Designing a minibinder against CutA

The target was the bacterial divalent-cation tolerance protein CutA.

Target sequence: MSNVTARTAIIVYMTASSDAEAKHIADALITEQLAACCNICPGIRSIYMWEGKLCDEKEVLLLIKSFEDCFDALAKKIKSLHSYKVPEIIAVPLTKGDEAYLRWMEEVVPSKP

Starting binder sequence: QSLREQAEEIADKLEKQVAKLEDGDYVLNFYLIEFDSGDPSYLSAHLWRDGEFVKRIRIYLKQ

This is the structural model for those sequences.
């Protein structure tokens, strides 16, 4: 009996230190078919505690549309290109989406074994 | 027959066909793609050979 599952689409949130870094990473993810689309949102402000200091940094947000089955490969690729030691790479599942858009995503992103 | 039952039946047939191939280590992954809007649902079969992606087979289901 074959295992038939849902293919869960995800949005991966990632922050980069600059527009150039964001574009470099996005280009690689699209070219390697690890993501269908990357939205690059400049001008975010990140406030967090790190090593006992209150940090206030200007960053760039990427919204990466992909699938759950690609997450490990996608994260590995981001880490290989990212300037940060511990880059923010987190995901949420898509619970609903326009059929034509989801079909297009499924067409352009092969699953990973 | 439900969409899931159709998908599982087709998946079993494809597994049997691929199991006869002797020129590599084949893997099939099956995904049921369903839509609430009445748009055509389908089974997406992803075929791998020796760790390399070969093709996607899309089979539309009867509704």
């Amino acid at each position: 009996m074959s295992n038939v599952t849902a293919r869960t689409a995800i949005i991966v949130y990632m922050t980069a230190s600059s527009d150039a870094e964001a574009k470099h990473i996005a280009d690689a993810l699209i070219t390697e078919q690890l993501a269908a689309c990357c939205n690059i949102c400049p001008g975010i402000r990140s406030i967090y505690m790190w090593e006992g200091k209150l940090c206030d940094e200007k960053e760039v947000l990427l919204l990466i549309k992909s699938f759950e089955d690609c997450f490990d490969a996608l994260a590995k690729k981001i880490k290989s290109l990212h300037s940060y030691k511990v880059p923010e790479i987190i995901a949420v599942p898509l619970t609903k989406g326009d059929e034509a858009y989801l079909r297009w995503m499924e067409e352009v992103v092969p699953s990973k074994p | 027959q439900s969409l899931r039952e159709q998908a599982e039946e087709i998946a079993d047939k494809l597994e049997k066909q691929v199991a006869k191939l002797e020129d590599g280590d084949y893997v099939l992954n099956f995904y049921l793609i369903e839509f609430d809007s009445g748009d055509p649902s389908y089974l997406s079969a992803h075929l791998w050979r020796d760790g390399e992606f070969v093709k996607r087979i899309r089979i539309y289901l009867k509704q």

Every structure and every change in binding was computed, not measured.

We began with the starting binder as the template. With isoleucine 33 to asparagine and phenylalanine 53 to tyrosine applied, predicted binding was reduced. The binder's Ile33 had grazed the target's Arg7 and Glu106, and its Phe53 had rested against the target's Pro110. Both edits added polarity, but the mutant could not be placed reliably, so the cause stayed unclear.

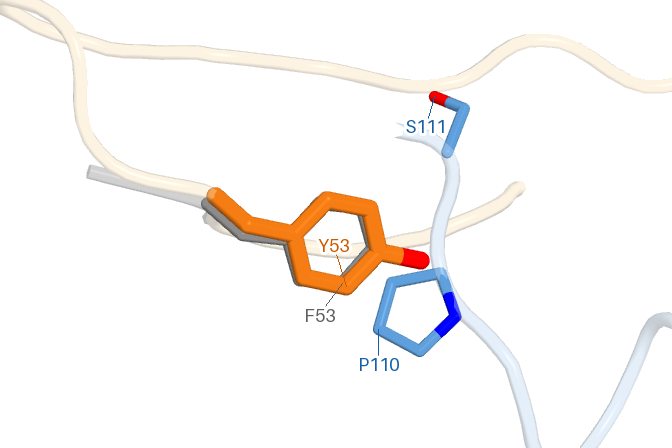
Phenylalanine 53 to tyrosine by the target's Pro110 and Ser111, with the old side chain gray, the new one orange and target residues blue. Throughout, dashed lines are the polar contacts of just the one model drawn; only those that persist from model to model count as bonds in the text.

The mutant with alanine 7 to serine, alanine 11 to valine and leucine 43 to phenylalanine performed far worse than the template in the predictions. Ala7 and Leu43 had lain just within reach of the target's Val4, while the backbone of Ala11 hydrogen-bonded to the target's Ser2. No dependable complex emerged. All three side chains grew, perhaps crowding the target's N-terminal tail.

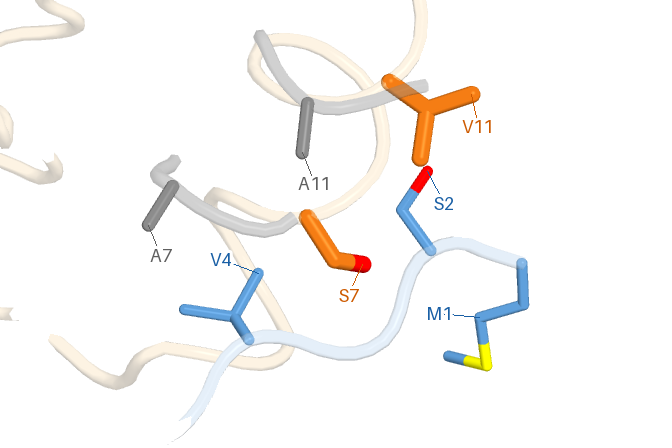
Alanine 11 to valine and alanine 7 to serine, overlaid on the template's pose near the target's Met1, Ser2 and Val4.

Incorporating arginine 4 to glutamine, tyrosine 31 to histidine and aspartate 36 to glutamate was predicted to boost affinity. Gln4 kept the hydrogen bond to the backbone of the target's Val4. In the first strand, His31 lay against the target's Arg7 and Ser111 as tyrosine had, but added hydrogen bonds to the target's Thr5 and Ser111. Glu36, in a loop, gained a backbone bond to the target's Glu99. Histidine's ring nitrogens plausibly suited this polar spot, though the edits shared the credit. This mutant became the template.

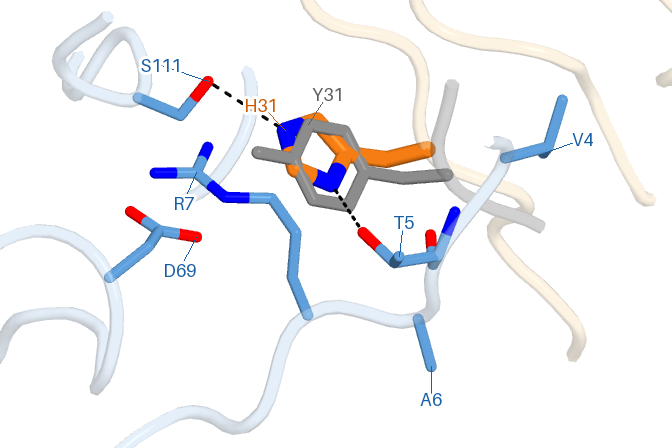
Tyrosine 31 to histidine among the target's Thr5, Arg7 and Ser111.

Edited by asparagine 29 to tyrosine, phenylalanine 30 to tryptophan and histidine 31 to asparagine, the binder was expected to bind far less strongly. Asn29 had hydrogen-bonded to the target's Ser111 and Lys112, Phe30 had paired backbone to backbone with the target's Thr5, and His31 had linked those two ends of the target. The mutant found no convincing position, possibly because it disturbed a strand holding both tails.

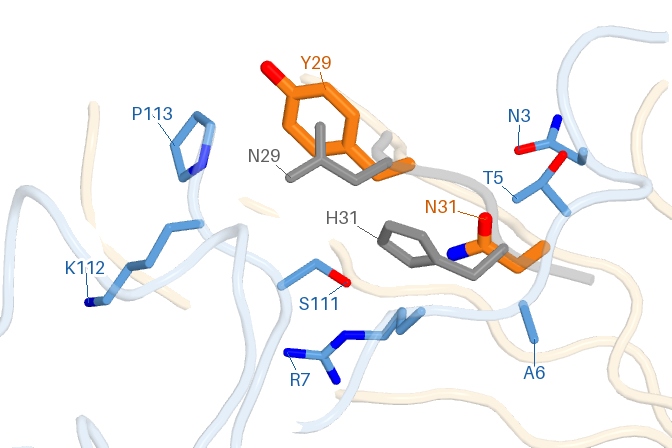
Histidine 31 to asparagine and asparagine 29 to tyrosine near the target's Thr5, Arg7, Ser111 and Lys112.

With glutamate 8 to asparagine, aspartate 12 to glutamate and aspartate 39 to glutamine applied, modelled binding was greatly reduced. On the helix, Glu8 had leaned on the target's Met1 and Val4, and Asp12 had hydrogen-bonded to the target's Ser2. Asp39 had formed a salt bridge with the target's Arg103, which neutral glutamine could not do. With the placement uncertain, no single edit could be blamed.

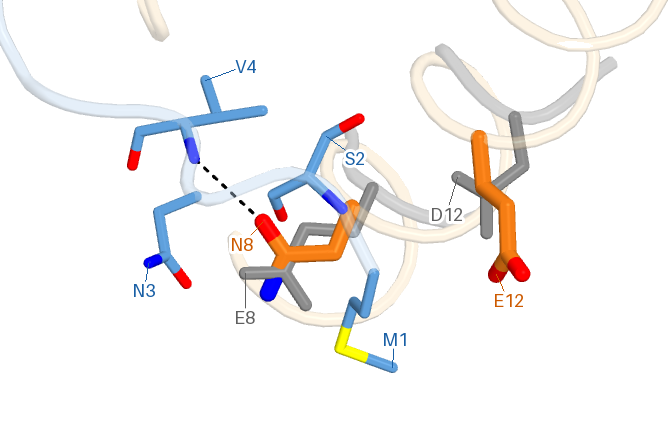
Glutamate 8 to asparagine and aspartate 12 to glutamate beside the target's Met1, Ser2 and Val4.

The mutant carrying isoleucine 33 to leucine and serine 37 to tyrosine was computed to perform on par with the template. Leu33 still touched the target's Glu106 but no longer its Arg7. Tyr37 lost serine's side-chain hydrogen bond to the target's Glu99 while keeping the backbone one. Those losses apparently mattered little, and the template stayed.

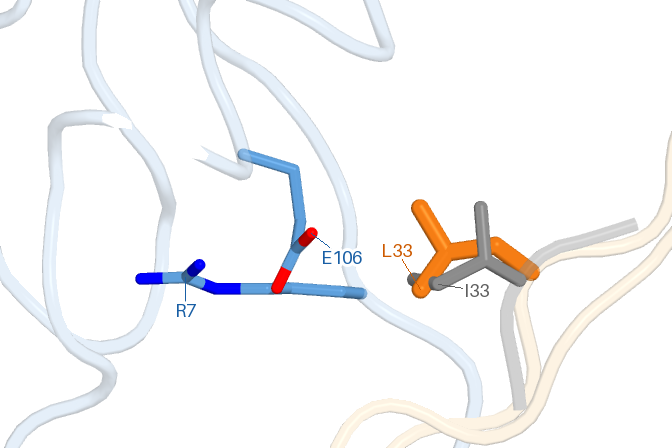
Isoleucine 33 to leucine by the target's Arg7 and Glu106.

Incorporating aspartate 12 to glutamate and leucine 43 to tyrosine was predicted to reduce affinity sharply. Asp12 had held the target's Ser2, and Leu43, in the second strand, had nestled against the target's Val4. No trustworthy complex was obtained. Each position had now been enlarged twice with poor results, suggesting a snug fit, although neither had been edited alone.

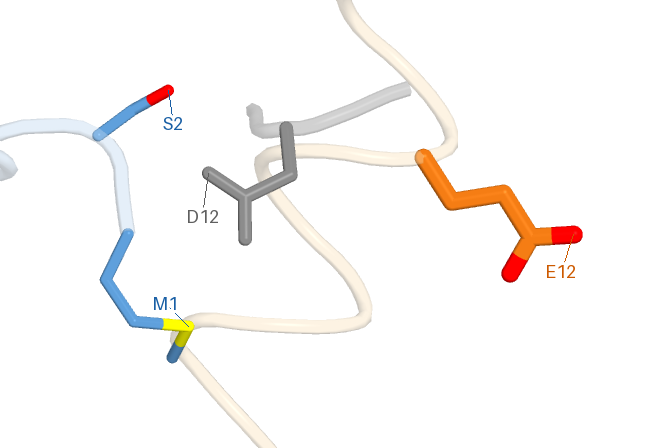
Aspartate 12 to glutamate, overlaid on the template's pose beside the target's Met1 and Ser2.

Given glutamate 8 to lysine and leucine 43 to valine, the binder was expected to bind less strongly. Lys8 only brushed the target's Ser2 and Val4, where glutamate had lain against its Met1 and Val4. The shorter Val43 had no lasting contact. Both edits seemed to uncover the target's Val4, a hydrophobic side chain that benefits from burial.

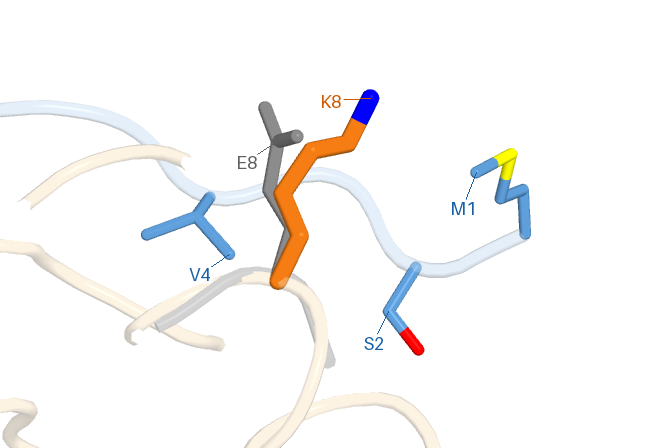
Glutamate 8 to lysine near the target's Met1, Ser2 and Val4.

With isoleucine 33 to glutamate and glutamate 36 to phenylalanine applied, predicted binding fell steeply. Ile33 had sat against the target's Arg7 and Glu106, and Glu36 had made a backbone bond to the target's Glu99. The mutant's position was unresolved, but a carboxylate beside the target's Glu106 could well have been repelled.

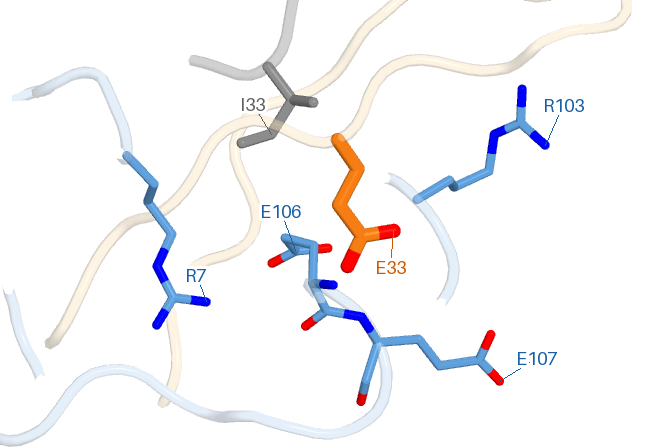
Isoleucine 33 to glutamate, overlaid on the template's pose among the target's Arg7, Arg103, Glu106 and Glu107.

The mutant with histidine 31 to tyrosine and phenylalanine 35 to serine performed about as well as the template in the models. Tyr31 gave up histidine's hydrogen bonds. Ser35 traded an aromatic contact with the target's Glu99 and Arg103 for a hydrogen bond to that glutamate, and the binder's Pro40 gained a backbone bond to that arginine. Gains and losses may have cancelled, and the template was kept.

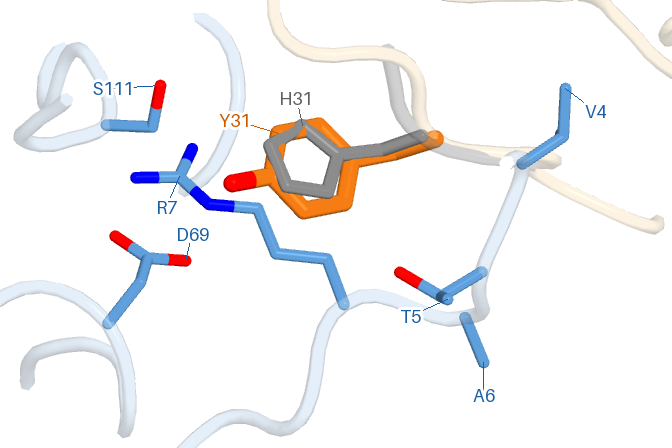
Histidine 31 to tyrosine among the target's Thr5, Arg7 and Ser111.

Incorporating phenylalanine 30 to alanine and isoleucine 33 to histidine was predicted to reduce affinity. Ala30 preserved the backbone pairing with the target's Thr5 but lacked the ring that had covered the target's Ser2 and Val4. His33 touched the same residues as isoleucine, while the binder's Asp39 lost its salt bridge. The missing ring was a plausible cause.

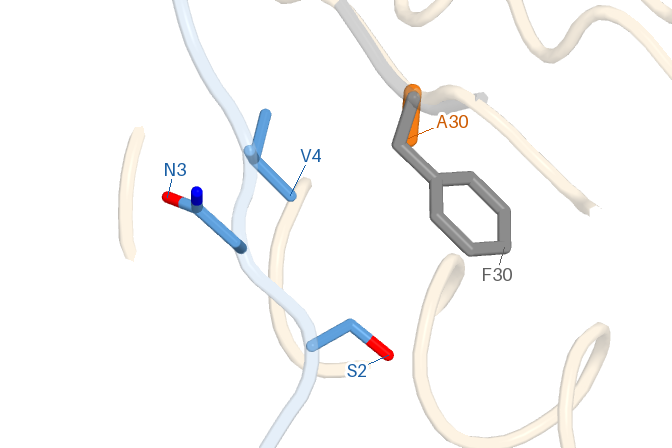
Phenylalanine 30 to alanine beside the target's Ser2, Asn3 and Val4.

Edited by glutamate 15 to threonine and arginine 56 to isoleucine, the binder was expected to bind more strongly. Glu15 had scarcely reached the target's Ser2, whereas Thr15 hydrogen-bonded to it. In the third strand, Ile56 lay against the target's Glu106 and Glu107. Removing an arginine beside acids might seem costly, but in this template it had made no salt bridge, and isoleucine could cover the glutamates' nonpolar stems. Both edits were carried forward.

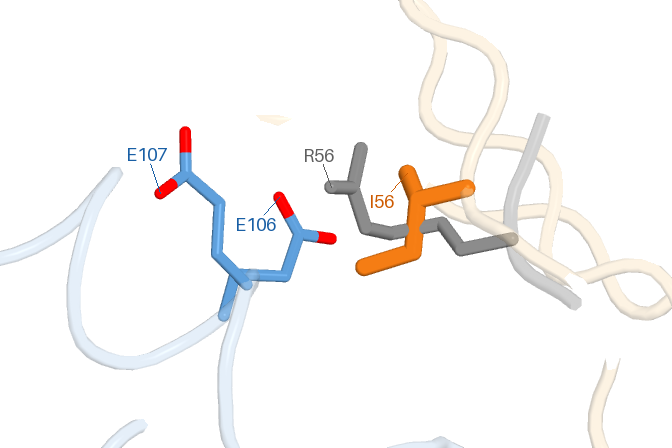
Arginine 56 to isoleucine against the target's Glu106 and Glu107.

With glutamine 4 to arginine, phenylalanine 35 to tryptophan and glutamate 36 to methionine applied, computed binding was much reduced. Arg4 kept the bond to the target's Val4, and Trp35 met the target's Glu99 and Leu102 just as phenylalanine had. Met36 lost only a faint contact with the target's Lys96. The contacts did not explain so large a drop.

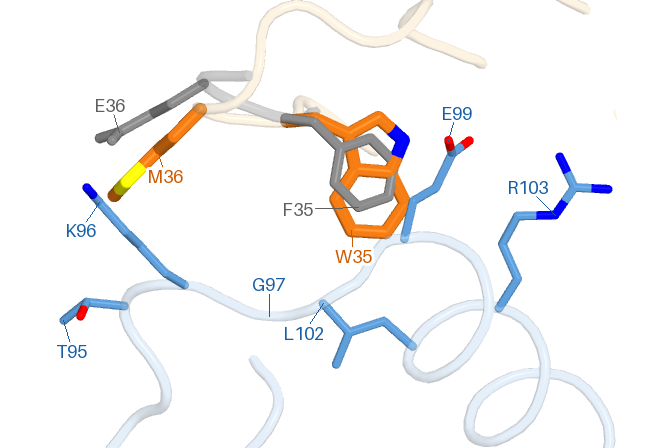
Phenylalanine 35 to tryptophan and glutamate 36 to methionine near the target's Lys96, Glu99 and Leu102.

The mutant with lysine 16 to glutamate and phenylalanine 53 to tyrosine was predicted to perform better than the template. Position 16 made no persistent contact before or after, and Tyr53 rested on the target's Pro110 like its predecessor. Aromatic rings stack well on proline, but nothing in the contacts accounted for the gain. This became the template.

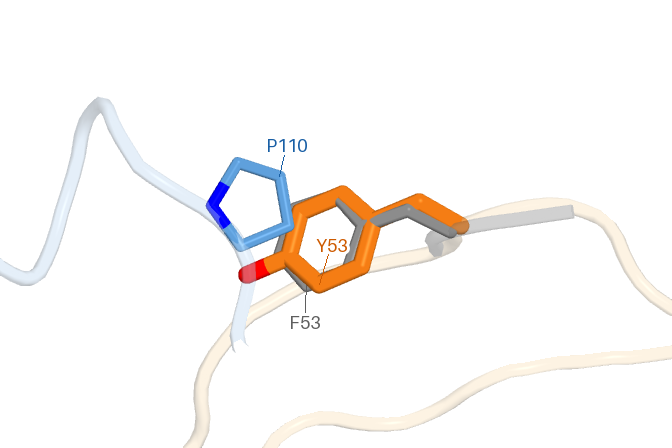
Phenylalanine 53 to tyrosine against the target's Pro110.

Incorporating histidine 31 to tyrosine and tyrosine 53 to valine was expected to reduce affinity. Tyr31 lost hydrogen bonds to the target's Thr5, Ala6 and Ser111, and the binder's Asn29 also let go of that serine. Val53 still touched the target's Pro110, though without a ring.

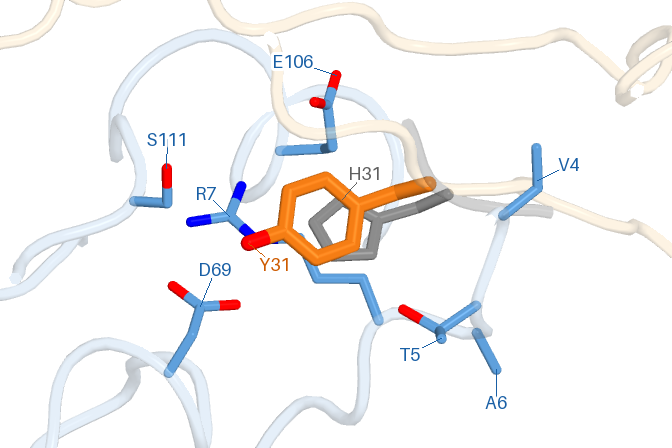
Histidine 31 to tyrosine by the target's Thr5, Ala6, Arg7 and Ser111.

Given histidine 31 to tyrosine and tyrosine 53 to phenylalanine, the binder was predicted to bind less strongly. Phe53 kept a ring on the target's Pro110, while histidine's hydrogen bonds vanished again. That pointed toward position 31, with some doubt, since the hydroxyl at 53 had also gone and Tyr31 had earlier been tolerated alongside Ser35.

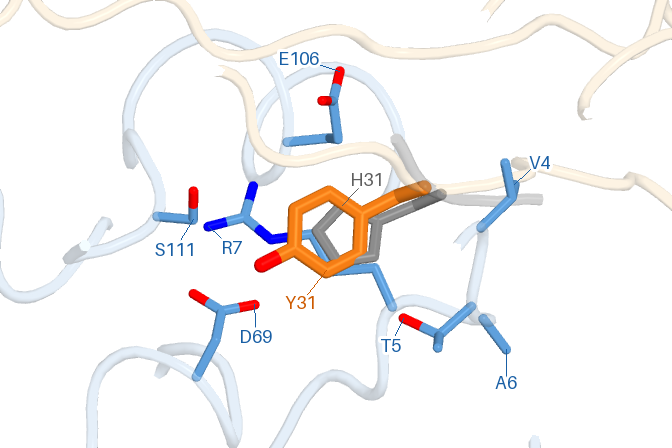
Histidine 31 to tyrosine near the target's Thr5, Ala6, Ser111 and Glu106.

With isoleucine 33 to asparagine and aspartate 50 to asparagine applied, modelled binding was enhanced. Asn33 hydrogen-bonded to the target's Glu106, which isoleucine had merely touched, although the binder's Tyr42 lost its own bond there. Loop position 50 stayed clear of the target. A neutral amide suits a carboxylate, yet Asn33 and Tyr53 together had fared worse in the starting binder, so any benefit apparently depended on the surrounding sequence. Both edits entered the template.

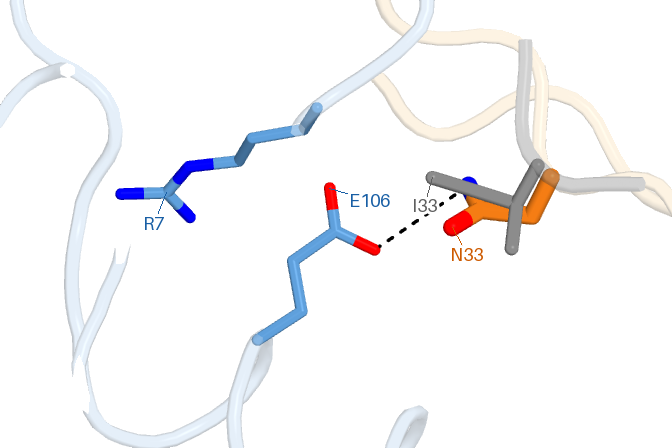
Isoleucine 33 to asparagine by the target's Arg7 and Glu106.

The mutant with glutamate 8 to tyrosine and tryptophan 48 to tyrosine was computed to perform far worse than the template. Tyr8 kept glutamate's contacts and added the target's Ser2. Trp48, however, had spanned the target's tail from Pro110 to Pro113, and Tyr48 lay only against the last proline, keeping a hydrogen bond to the backbone of the target's Ser111. The smaller ring probably offered too little surface.

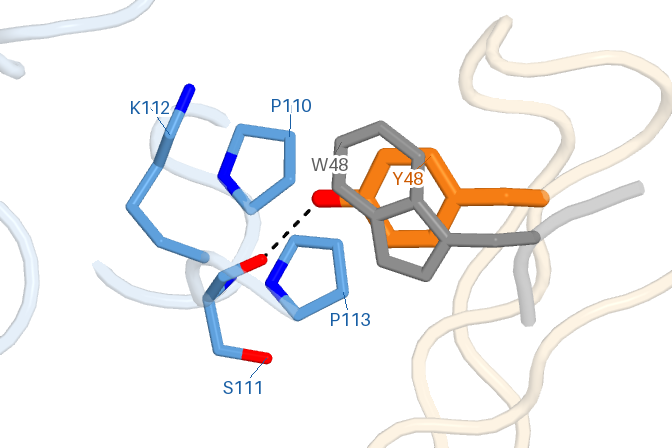
Tryptophan 48 to tyrosine along the target's Pro110, Ser111, Lys112 and Pro113.

Incorporating alanine 7 to valine and histidine 46 to threonine was predicted to reduce affinity severely. Ala7 had only skimmed the target's Val4, but His46 had hydrogen-bonded to the target's Glu106 and Ser111 and leaned on its Pro110. The mutant could not be placed with confidence. Threonine was probably too short to bridge those residues, and valine may have added crowding.

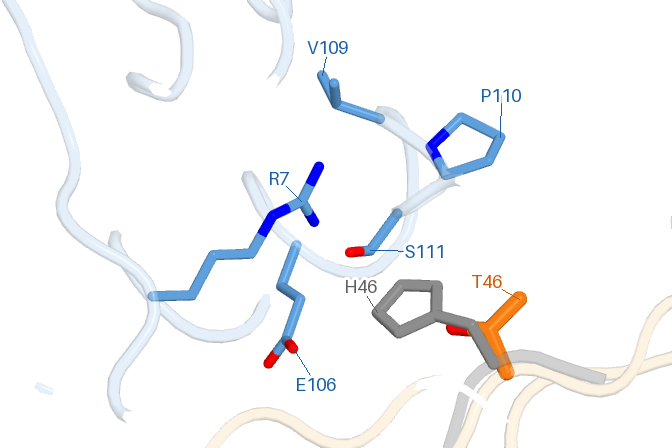
Histidine 46 to threonine, overlaid on the template's pose near the target's Glu106, Pro110 and Ser111.

The best design was therefore the template that gained Asn33 and Asn50, which also carried Gln4, Thr15, Glu16, His31, Glu36, Tyr53 and Ile56. Its predicted binding was far better than the starting binder's, and its interface was modelled with confidence.

Final binder sequence: QSLQEQAEEIADKLTEQVAKLEDGDYVLNFHLNEFESGDPSYLSAHLWRNGEYVKIIRIYLKQ

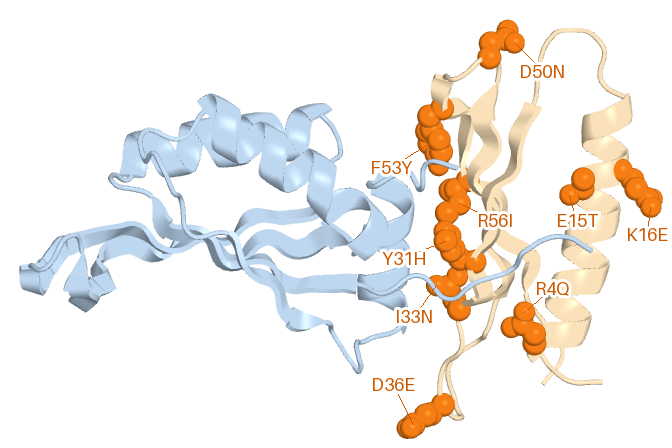
The final complex, with the target pale blue, the binder pale orange and side chains that differ from the start as orange spheres.

So what did this target want? Since edits always came in groups, the preferences were inferred. At the target's N-terminal tail, the predictions favored backbone pairing with Thr5 through binder positions 30 and 32, cover for Val4 from the binder's Glu8, Phe30 and Leu43, and short polar side chains at 12 and 15 for Ser2. At the C-terminal tail, they favored the binder's Asn29, His31 and His46 as hydrogen-bonding partners for the target's Ser111, with a broad tryptophan at 48 and a tyrosine at 53 against the prolines. Around the target's Glu106, they favored hydrogen-bond donors at binder positions 33, 44 and 46, with isoleucine at 56.

The predictions argued against larger side chains at binder positions 7, 11, 12 and 43, smaller ones at 30, 46 and 48, and an acid at 33. Overall, they favored a binder that held both tails closely and met the target's acidic helix with neutral polar groups.